# Mutating a nanobody against a VapC family toxin

Target, a type II toxin-antitoxin system VapC family toxin from Synechococcus elongatus: MIQLLIDTHILVWYLQADHHLDAKTAELLEDTRYDLNVSIVSIWEMAIKSGLGKLSLTIEFKDLKDLLGRLSIAVLPVEFEDIHEYLNLPFFNDHRDPFDRMLIAQSMRRSLRIVSNDSSFDLYNVDRIWI

Starting binder, a nanobody (VHH): QVQLVESGGGLVQAGGSLRLSCAASGLSSRDSARGWFRQAPGKEREFVAAISVVGFTYYADSVKGRFTISRDNSKNTQYLQMNSLKPEDTAVYYCAARLGRSRSGLYEFDYWGQGTQVTVSS

Structure prediction before any mutation:
Amino acid sequence: MIQLLIDTHILVWYLQADHHLDAKTAELLEDTRYDLNVSIVSIWEMAIKSGLGKLSLTIEFKDLKDLLGRLSIAVLPVEFEDIHEYLNLPFFNDHRDPFDRMLIAQSMRRSLRIVSNDSSFDLYNVDRIWI
Amino acid sequence: QVQLVESGGGLVQAGGSLRLSCAASGLSSRDSARGWFRQAPGKEREFVAAISVVGFTYYADSVKGRFTISRDNSKNTQYLQMNSLKPEDTAVYYCAARLGRSRSGLYEFDYWGQGTQVTVSS
């Protein structure tokens, strides 16, 4: 079973049926041949951005956990070993977003393929999927 | 037990419109994806439209721009708005549902209605 880690913005677009998400990527996320994962740091990023008015969620935040369960999307905790991998990540071209860096660290440590439209992830030893 | 019941079929002139409804029972609306299929005389059943659990919509090329799938979760009902109808749209239309995300292939469905006839005259 192929394990996918979903980038924060991709998760938001998917959950809200946002047409910024390309139809082929949406079809990939609908396909149960893939095990879908999201990091708890993506959930935290969503909460921060919503509180700052930078993200408008159409669902109540309190209902998010139940929705992820109904879609069989696992929420990955941050483990000490993920943090250790994060600490070892090189800096490229001032790429400093701590949320993105943790997703990269978890992808590398846990051997997850990452679903993201952000090509800056290609600077790291990660397997990025964008269709 | 899951039941899907179509309604709204009938006879309509080419260029006209119809709205099909499919009421579901025994199935969680919030946990299911919904679809419409059709079967013309002498042809295999073909995909028409689908709407995912989260609300993404998908259409067969032959109906894109003319048909719109929608749903009302409070009524556990899905709809197919069919505009600019052509004689080639004549078929028995089936509603369908599945729980959760897709299985192998986006268009696999577990539950089916009995069908409603749509006839488009020239």
């Amino acid at each position: 079973m192929i394990q996918l880690l979903i980038d924060t913005h991709i998760l938001v677009w998917y959950l809200q049926a946002d047409h910024h998400l390309d139809a082929k990527t949406a079809e990939l996320l609908e396909d149960t041949r893939y095990d879908l994962n999201v990091s708890i740091v993506s959930i935290w990023e969503m909460a921060i951005k919503s509180g700052l008015g930078k993200l408008s969620l159409t669902i109540e935040f309190k209902d998010l956990k139940d929705l992820l369960g109904r879609l069989s999307i696992a929420v990955l905790p941050v483990e000490f070993e993920d943090i250790h991998e994060y600490l070892n990540l090189p800096f490229f071209n001032d790429h400093r977003d701590p949320f993105d860096r943790m997703l990269i660290a978890q992808s590398m440590r846990r051997s997850l393929r990452i679903v993201s439209n952000d090509s800056s992830f290609d600077l790291y030893n990660v397997d990025r999927i964008w269709i | 037990q899951v039941q899907l019941v179509e309604s709204g079929g009938g006879l309509v002139q080419a260029g006209g419109s119809l709205r099909l409804s499919c009421a579901a029972s025994g199935l969680s609306s919030r946990d299911s994806a919904r679809g419409w299929f059709r079967q013309a005389p002498g042809k295999e059943r073909e995909f028409v439209a689908a709407i995912s659990v989260v609300g993404f919509t998908y259409y067969a090329d032959s109906v894109k721009g003319r048909f719109t799938i929608s749903r009302d979760n409070s009524k556990n009902t899905q709809y197919l708005q069919m505009n600019s109808l052509k004689p080639e749209d004549t078929a028995v239309y089936y509603c369908a549902a599945r729980l959760g995300r897709s299985r192998s292939g986006l268009y696999e469905f577990d539950y089916w209605g009995q069908g409603t006839q749509v006839t488009v005259s020239s």

The site is made mostly of helices and loops. Hydrophobic target residues such as Y14, L15, A26 and L71 lie alongside acidic E27 and E30 and basic R70. The nanobody's CDR1 loop meets target R70, CDR2 covers much of the hydrophobic surface, and CDR3 lies along the stretch around target E30 and T32.

Residues are numbered sequentially along each chain, without an antibody numbering scheme. All structures and outcomes described here are computational estimates rather than measurements. Each mutant is built on the running best, initially the starting nanobody, and compared with it.

Mutant 1. Q: True or false: R30→T with V54→H changes predicted binding very little. A: False; predicted binding deteriorates. In CDR1, R30 rests against target R70 despite their like charges, while V54 in CDR2 sits against target Y14, L15 and L71. The mutant cannot be placed reliably on the target, so its contacts are unknown. Polar histidine may suit that hydrophobic patch poorly, but either mutation could be responsible. Neither is kept.

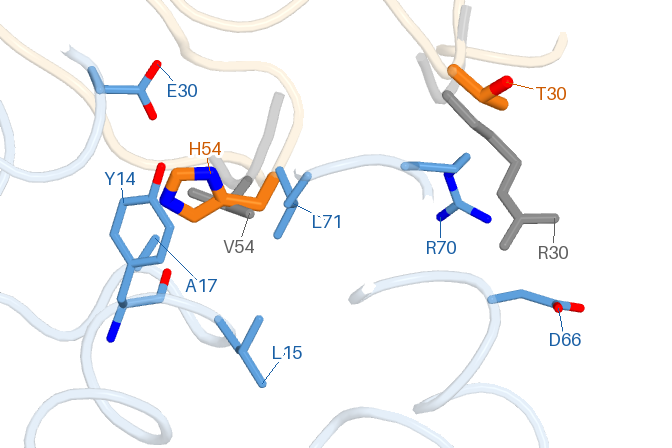
Binder V54→H and R30→T, with old side chains in gray, new ones in orange, and target residues including Y14, L15, R70 and L71 in blue. In every panel, a dashed line is a polar contact in that particular model; the discussion ignores those that don't recur across predictions.

Mutant 2. Q: Are Y58→F, S102→L and R103→S together likely to strengthen modelled binding? A: Yes, likely. In CDR2, Y58 touches only target E27, whereas phenylalanine, lacking the hydroxyl, also reaches A26 and E30. In CDR3, position 102 switches its backbone hydrogen bond from target T32 to E30 and lies against E30, a contact that binder L106 loses. Position 103 stays peripheral. A closer-fitting ring may help, though the credit cannot be divided. All three mutations carry forward.

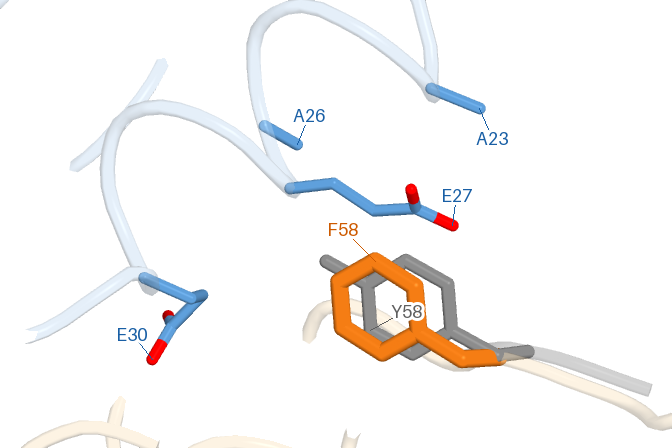
Binder Y58→F beside target A23, A26, E27 and E30.

Mutant 3. Q: Evaluate how F56→Y with R101→H affects this binder. A: It is predicted to underperform the running best by a wide margin. R101 in CDR3 hydrogen-bonds to the backbone of target L29, D31, Y34 and L71, and F56 in CDR2 contacts target Y14, A17, L21 and A26. No dependable model of the mutant complex emerges. Histidine is probably too short to reproduce arginine's network, although the new hydroxyl at 56 may also cost something. Both are dropped.

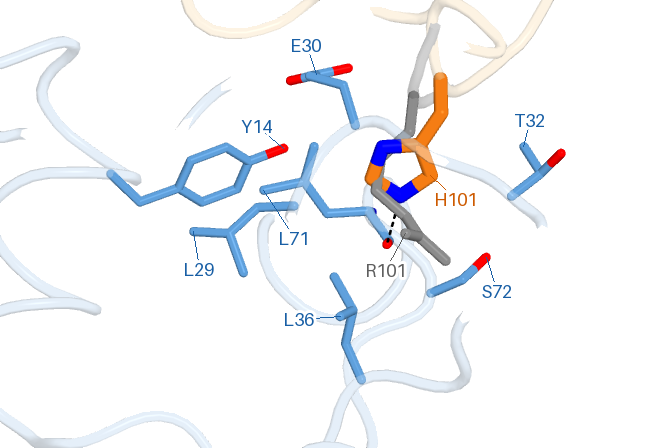
Binder R101→H among target residues including L29, E30, T32 and L71.

Mutant 4. Q: How would predicted binding shift if the binder took on D31→K and F58→I? A: It would likely weaken greatly. Binder D31, in CDR1, forms a salt bridge with target R70, which lysine would be expected to repel. Isoleucine also lacks the flat face that F58 lays against target A26, E27 and E30. Both explanations are inferences, since the mutant's position on the target is uncertain. The running best stands.

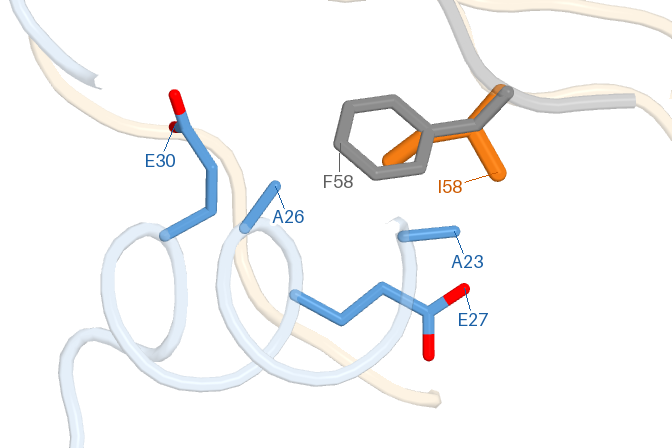
Binder F58→I beside target A23, A26, E27 and E30.

Mutant 5. Q: Should the mutant with R30→S and G105→P be considered a downgrade from the running best? A: No, it is a predicted upgrade. Neither old residue holds a steady contact, and the new ones only graze the target, S30 at R70 and P105 at E27, D31 and R33. The gains lie nearby in CDR3: S103 makes a backbone-to-backbone hydrogen bond with target E30 and contacts T32, while S104 bonds to the backbone of target E27. Proline restricts backbone motion and may hold the loop in a useful shape. Both mutations carry forward.

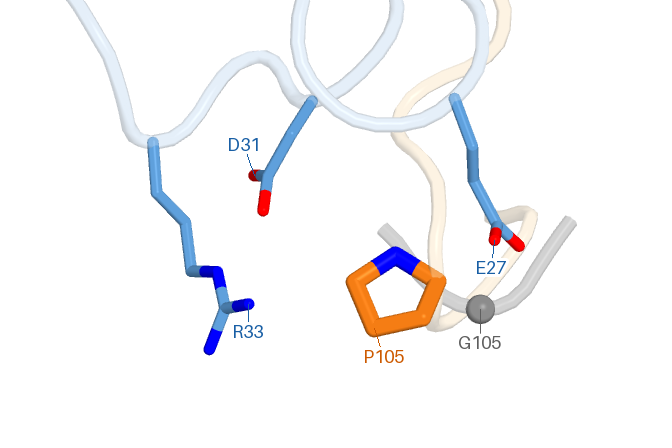
Binder G105→P near target E27, D31 and R33.

Mutant 6. Q: True or false: combining D31→F, F58→L and G100→V changes predicted binding very little. A: False; predicted binding deteriorates sharply. Binder position 31 loses the charge that pairs with target R70, and position 58 loses its ring. Valine also adds bulk in CDR3, where G100 only skims target R70. Without a trustworthy arrangement of the complex, the cause remains unresolved. None is kept.

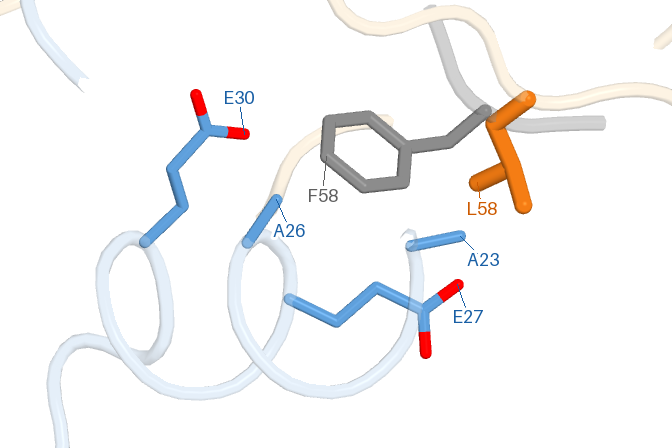
Binder F58→L beside target A23, A26, E27 and E30.

Mutant 7. Q: Is F56→W likely to strengthen modelled binding? A: Yes, likely. Tryptophan keeps phenylalanine's contacts with target Y14, A17, L21 and A26, extends to D18 and H19, and hydrogen-bonds to the Y14 backbone. Binder V54 also gains contact with target L67. The larger indole ring appears to cover this patch more fully while offering an NH donor that phenylalanine lacks. As the only mutation, W56 earns the credit and joins the running best.

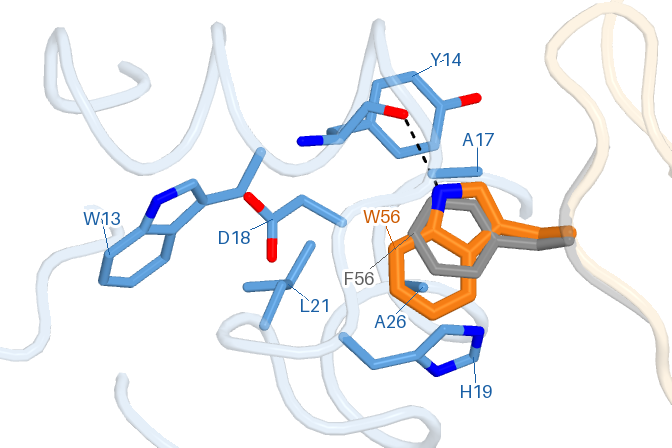
Binder F56→W among target residues including Y14, A17, D18, H19 and L21.

Mutant 8. Q: Evaluate how F58→V with R101→E affects this binder. A: It is expected to fall far short of the running best. Binder R101 donates hydrogen bonds to the target backbone. Glutamate cannot do so, and would bring negative charge near target E30. Valine, meanwhile, offers the target helix less surface than F58 does. Either loss could matter, and the modelled complex is too uncertain to tell. Both are discarded.

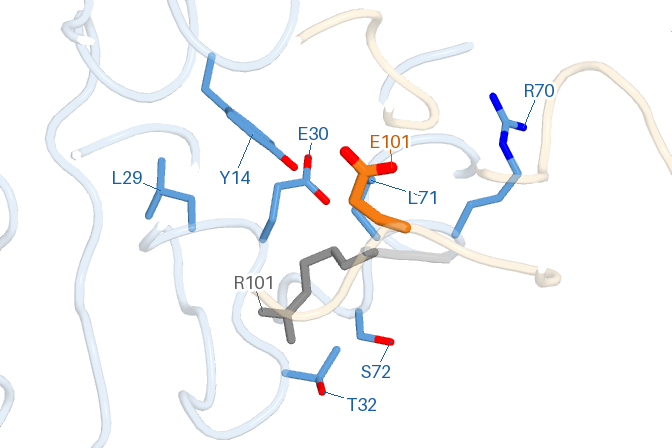
Binder R101→E, laid onto the earlier design's pose, near target L29, E30, T32 and L71.

Mutant 9. Q: How would predicted binding shift with W56→D and S104→H? A: It would likely weaken severely. Aspartate puts a small, charged group where W56 covers a largely hydrophobic patch. Histidine may crowd the CDR3 site where S104 hydrogen-bonds to the backbone of target E27, E30 and D31. The mutant has no reliable placement against which to check either idea. The running best is unchanged.

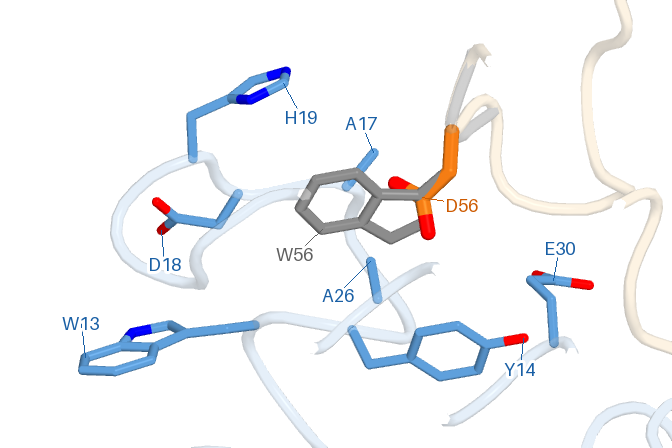
Binder W56→D, laid onto the earlier design's pose, near target Y14, A17, D18 and H19.

Mutant 10. Q: We would like to know whether S30→A is a downgrade from the running best. A: No, it is predicted to be essentially a lateral move. Binder S30 makes a backbone hydrogen bond to target R70, whereas alanine only brushes that residue. Neither this bond nor the serine hydroxyl seems to contribute much. With no gain from the mutation, S30 stays.

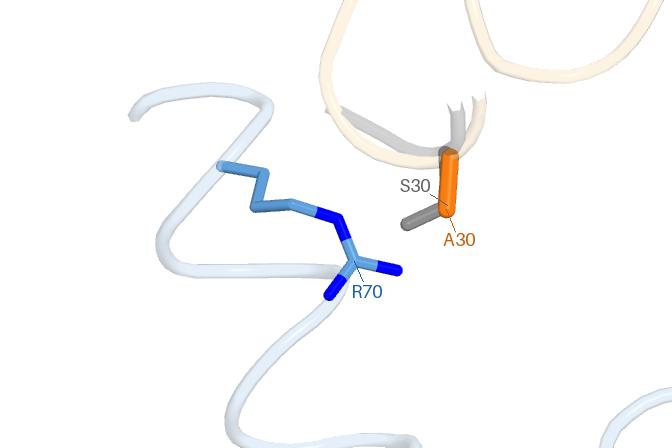
Binder S30→A next to target R70.

Mutant 11. Q: True or false: G55→E with R101→P changes predicted binding very little. A: False; predicted binding deteriorates. Position 55 in CDR2 hardly meets target A17 before or after. Proline at 101 still contacts target E30, T32 and L71, but gives up L36 and all of arginine's hydrogen bonds to the target backbone. Binder S103 loses target T32, while V54 gains target L71. The missing arginine network is the likelier cause, though it is not tested alone. Neither mutation is kept.

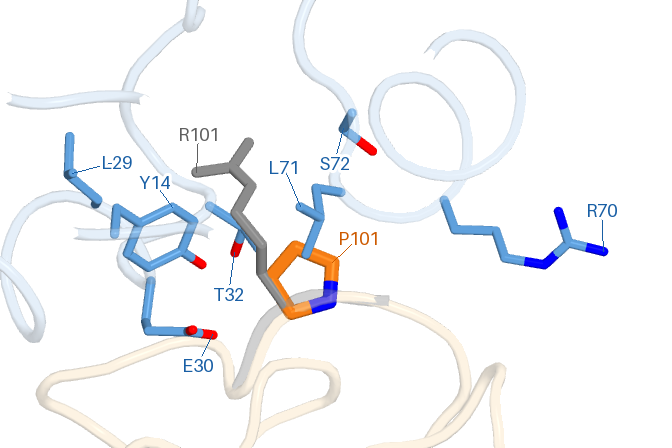
Binder R101→P among target residues including L29, E30, T32 and L71.

Mutant 12. Q: Is L102→Y likely to strengthen modelled binding? A: No, it is predicted to weaken it greatly. Tyrosine still lies against target E30, but the backbone hydrogen bonds from binder positions 102, 103 and 104 to E30 disappear, as does the bond from S104 to target E27. New contacts, binder S52 with target E30 and binder S103 with target T32, do not compensate. The bulky ring probably pushes CDR3 out of alignment. L102 stays.

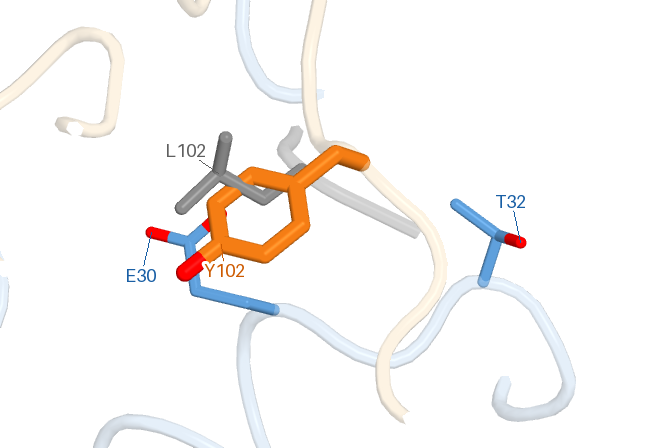
Binder L102→Y beside target E30 and T32.

Mutant 13. Q: Evaluate how P105→G affects this binder. A: It is predicted to underperform the running best. Proline's light contacts with target E27, D31 and R33 fade. Binder S103 also loses its backbone bond to target E30 and its contact with T32, and binder F58 loses target A26. This lone reversal supports the idea from mutant 5 that proline helps by shaping the loop for its neighbours. P105 is retained.

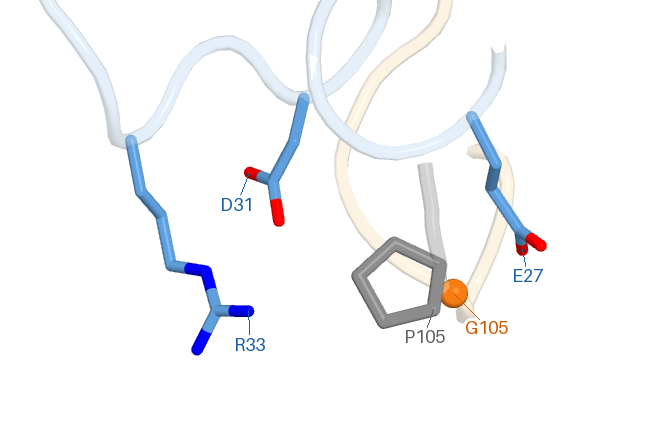
Binder P105→G near target E27, D31 and R33.

Mutant 14. Q: How would predicted binding shift if the binder took on F58→Y and S104→G? A: It would likely weaken a great deal. Tyrosine keeps target E27 and E30 but loses A26. Glycine at 104 makes none of serine's hydrogen bonds to the target backbone, and neighbouring S103 loses its hold on target E30 and T32. A looser CDR3 and a less snug ring may both contribute. Neither mutation carries forward.

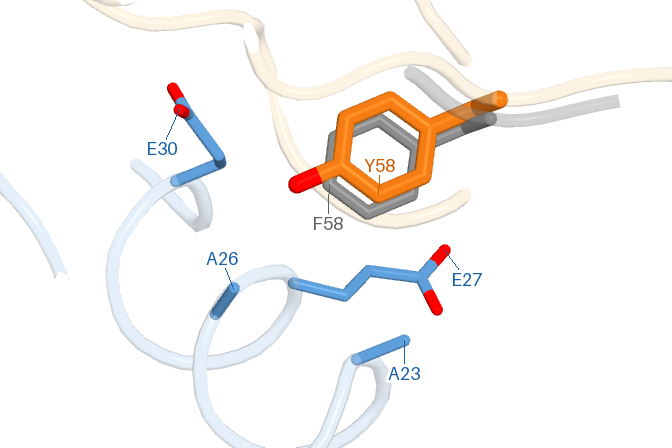
Binder F58→Y beside target A23, A26, E27 and E30.

Mutant 15. Q: Should the combination of S30→D, F58→K and R98→Q count as a downgrade? A: Yes, a large predicted downgrade. Lysine gains a salt bridge with target E27 but gives up A26 and E30. Position 30 loses its backbone bond to target R70, and binder D31 loses its salt bridge there. In CDR3, position 98 loses a faint contact with target T32, and S103 releases target E30 and T32. The new charge pair apparently cannot offset these scattered losses, and all three mutations are dropped.

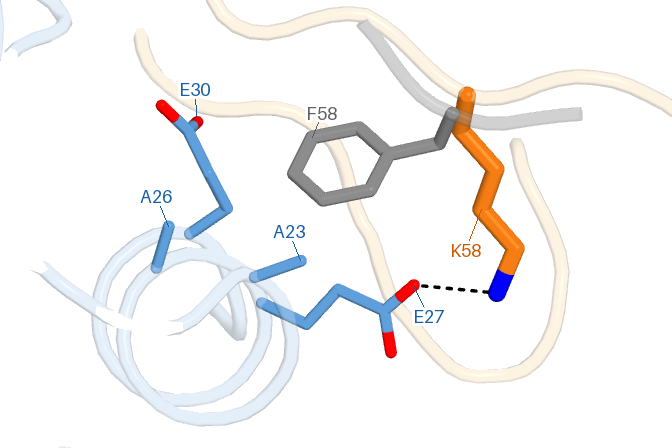
Binder F58→K beside target A23, A26, E27 and E30.

Mutant 16. Q: True or false: D31→E, V54→I and W56→F together change predicted binding very little. A: False; predicted binding deteriorates sharply. Glutamate keeps the charge but not the salt bridge with target R70, perhaps because it is longer. Isoleucine trades target L67 for L71. Phenylalanine surrenders target D18, H19 and the hydrogen bond to Y14, undoing the gain of mutant 7. Binder S52 also loses its hydrogen bond to target E30. Conservative mutations can evidently be costly together, and none is kept.

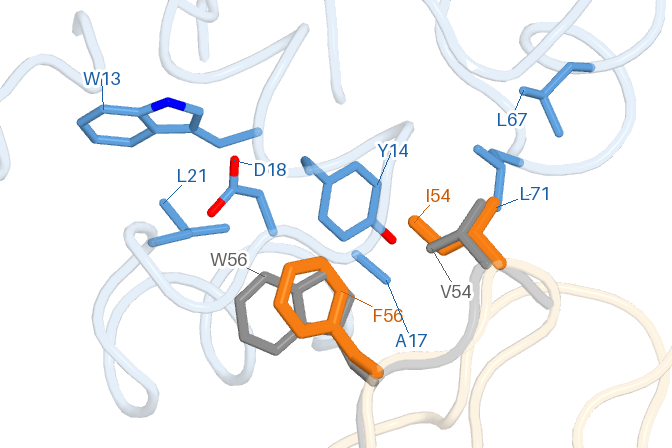
Binder W56→F and V54→I among target residues including Y14, D18, L67 and L71.

Mutant 17. Q: Is F58→M likely to strengthen modelled binding? A: No, it probably weakens it. Methionine keeps contact with target E27 but loses A26 and E30. Because this mutation comes alone, it suggests that hydrophobicity is not enough here, and that a flat, rigid ring spans the helix surface better than a flexible chain. F58 stays.

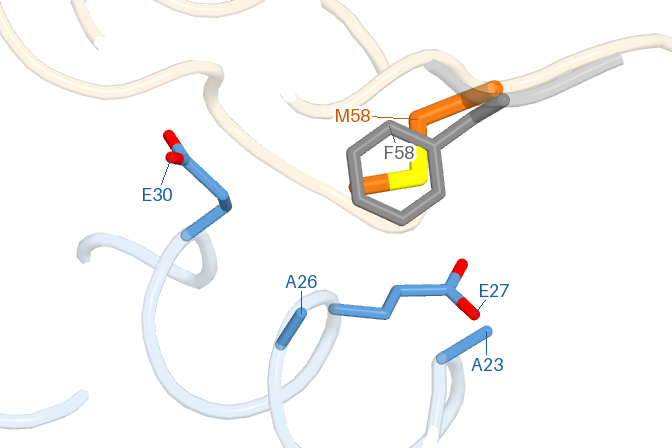
Binder F58→M beside target A23, A26, E27 and E30.

Mutant 18. Q: Evaluate how F58→P, L102→Y and Y107→F affect this binder. A: The mutant is predicted to trail the running best by far. Proline at 58 makes no lasting target contact, and removing the hydroxyl of Y107 in CDR3 ends its hydrogen bond to target E27. Binder positions 102 and 103 lose their backbone bonds to target E30, and S104 loses its bond to target D31. L102→Y is very costly alone, so the share of the other two is unclear. None is kept.

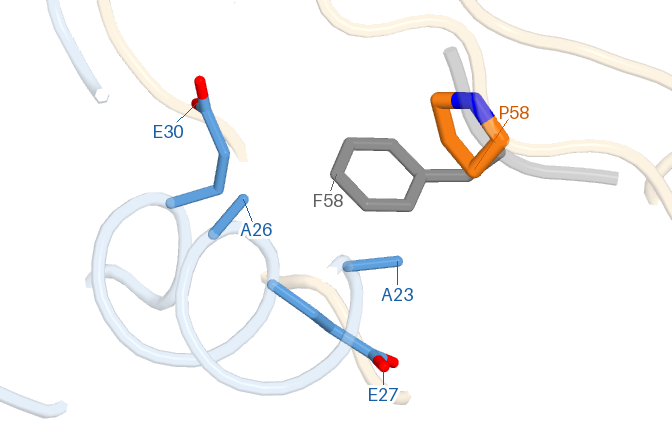
Binder F58→P beside target A23, A26, E27 and E30.

The overall best is mutant 7, which carries R30→S, F56→W, Y58→F, S102→L, R103→S and G105→P. It is predicted to be far better than the starting nanobody, and its interface is modelled with confidence.

Final sequence: QVQLVESGGGLVQAGGSLRLSCAASGLSSSDSARGWFRQAPGKEREFVAAISVVGWTFYADSVKGRFTISRDNSKNTQYLQMNSLKPEDTAVYYCAARLGRLSSPLYEFDYWGQGTQVTVSS

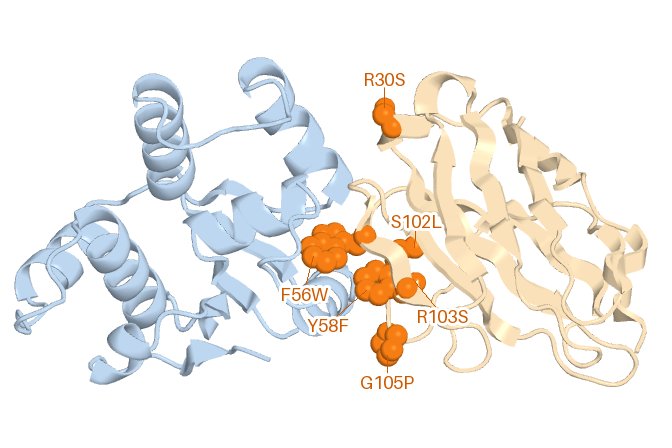
The whole final complex, with the target in pale blue, the binder in pale orange, and side chains that differ from the start as orange spheres.

In CDR2, the predictions favor two aromatic side chains: tryptophan at 56, covering the patch around target Y14 and bonding to its backbone, and phenylalanine at 58, spanning target A26, E27 and E30. Beside them, binder V53 and V54 supply compact hydrophobic contacts and S52 hydrogen-bonds to target E30. In CDR1, aspartate at 31 pairs with target R70, while position 30 accepts serine or alanine.

In CDR3, the predictions favor a loop that hydrogen-bonds closely to the target backbone. That calls for a long donor in R101, leucine at 102, small serines at 103 and 104, and proline at 105, which appears to steady them. Binder Y107 adds a bond to target E27.

The clearest things to avoid, each tested alone, are tyrosine at binder position 102, glycine at 105 and methionine at 58. Evidence from combined mutations also argues against replacing binder D31, R101 or S104, or putting polar or charged side chains such as histidine, aspartate and lysine at 54, 56 and 58, respectively.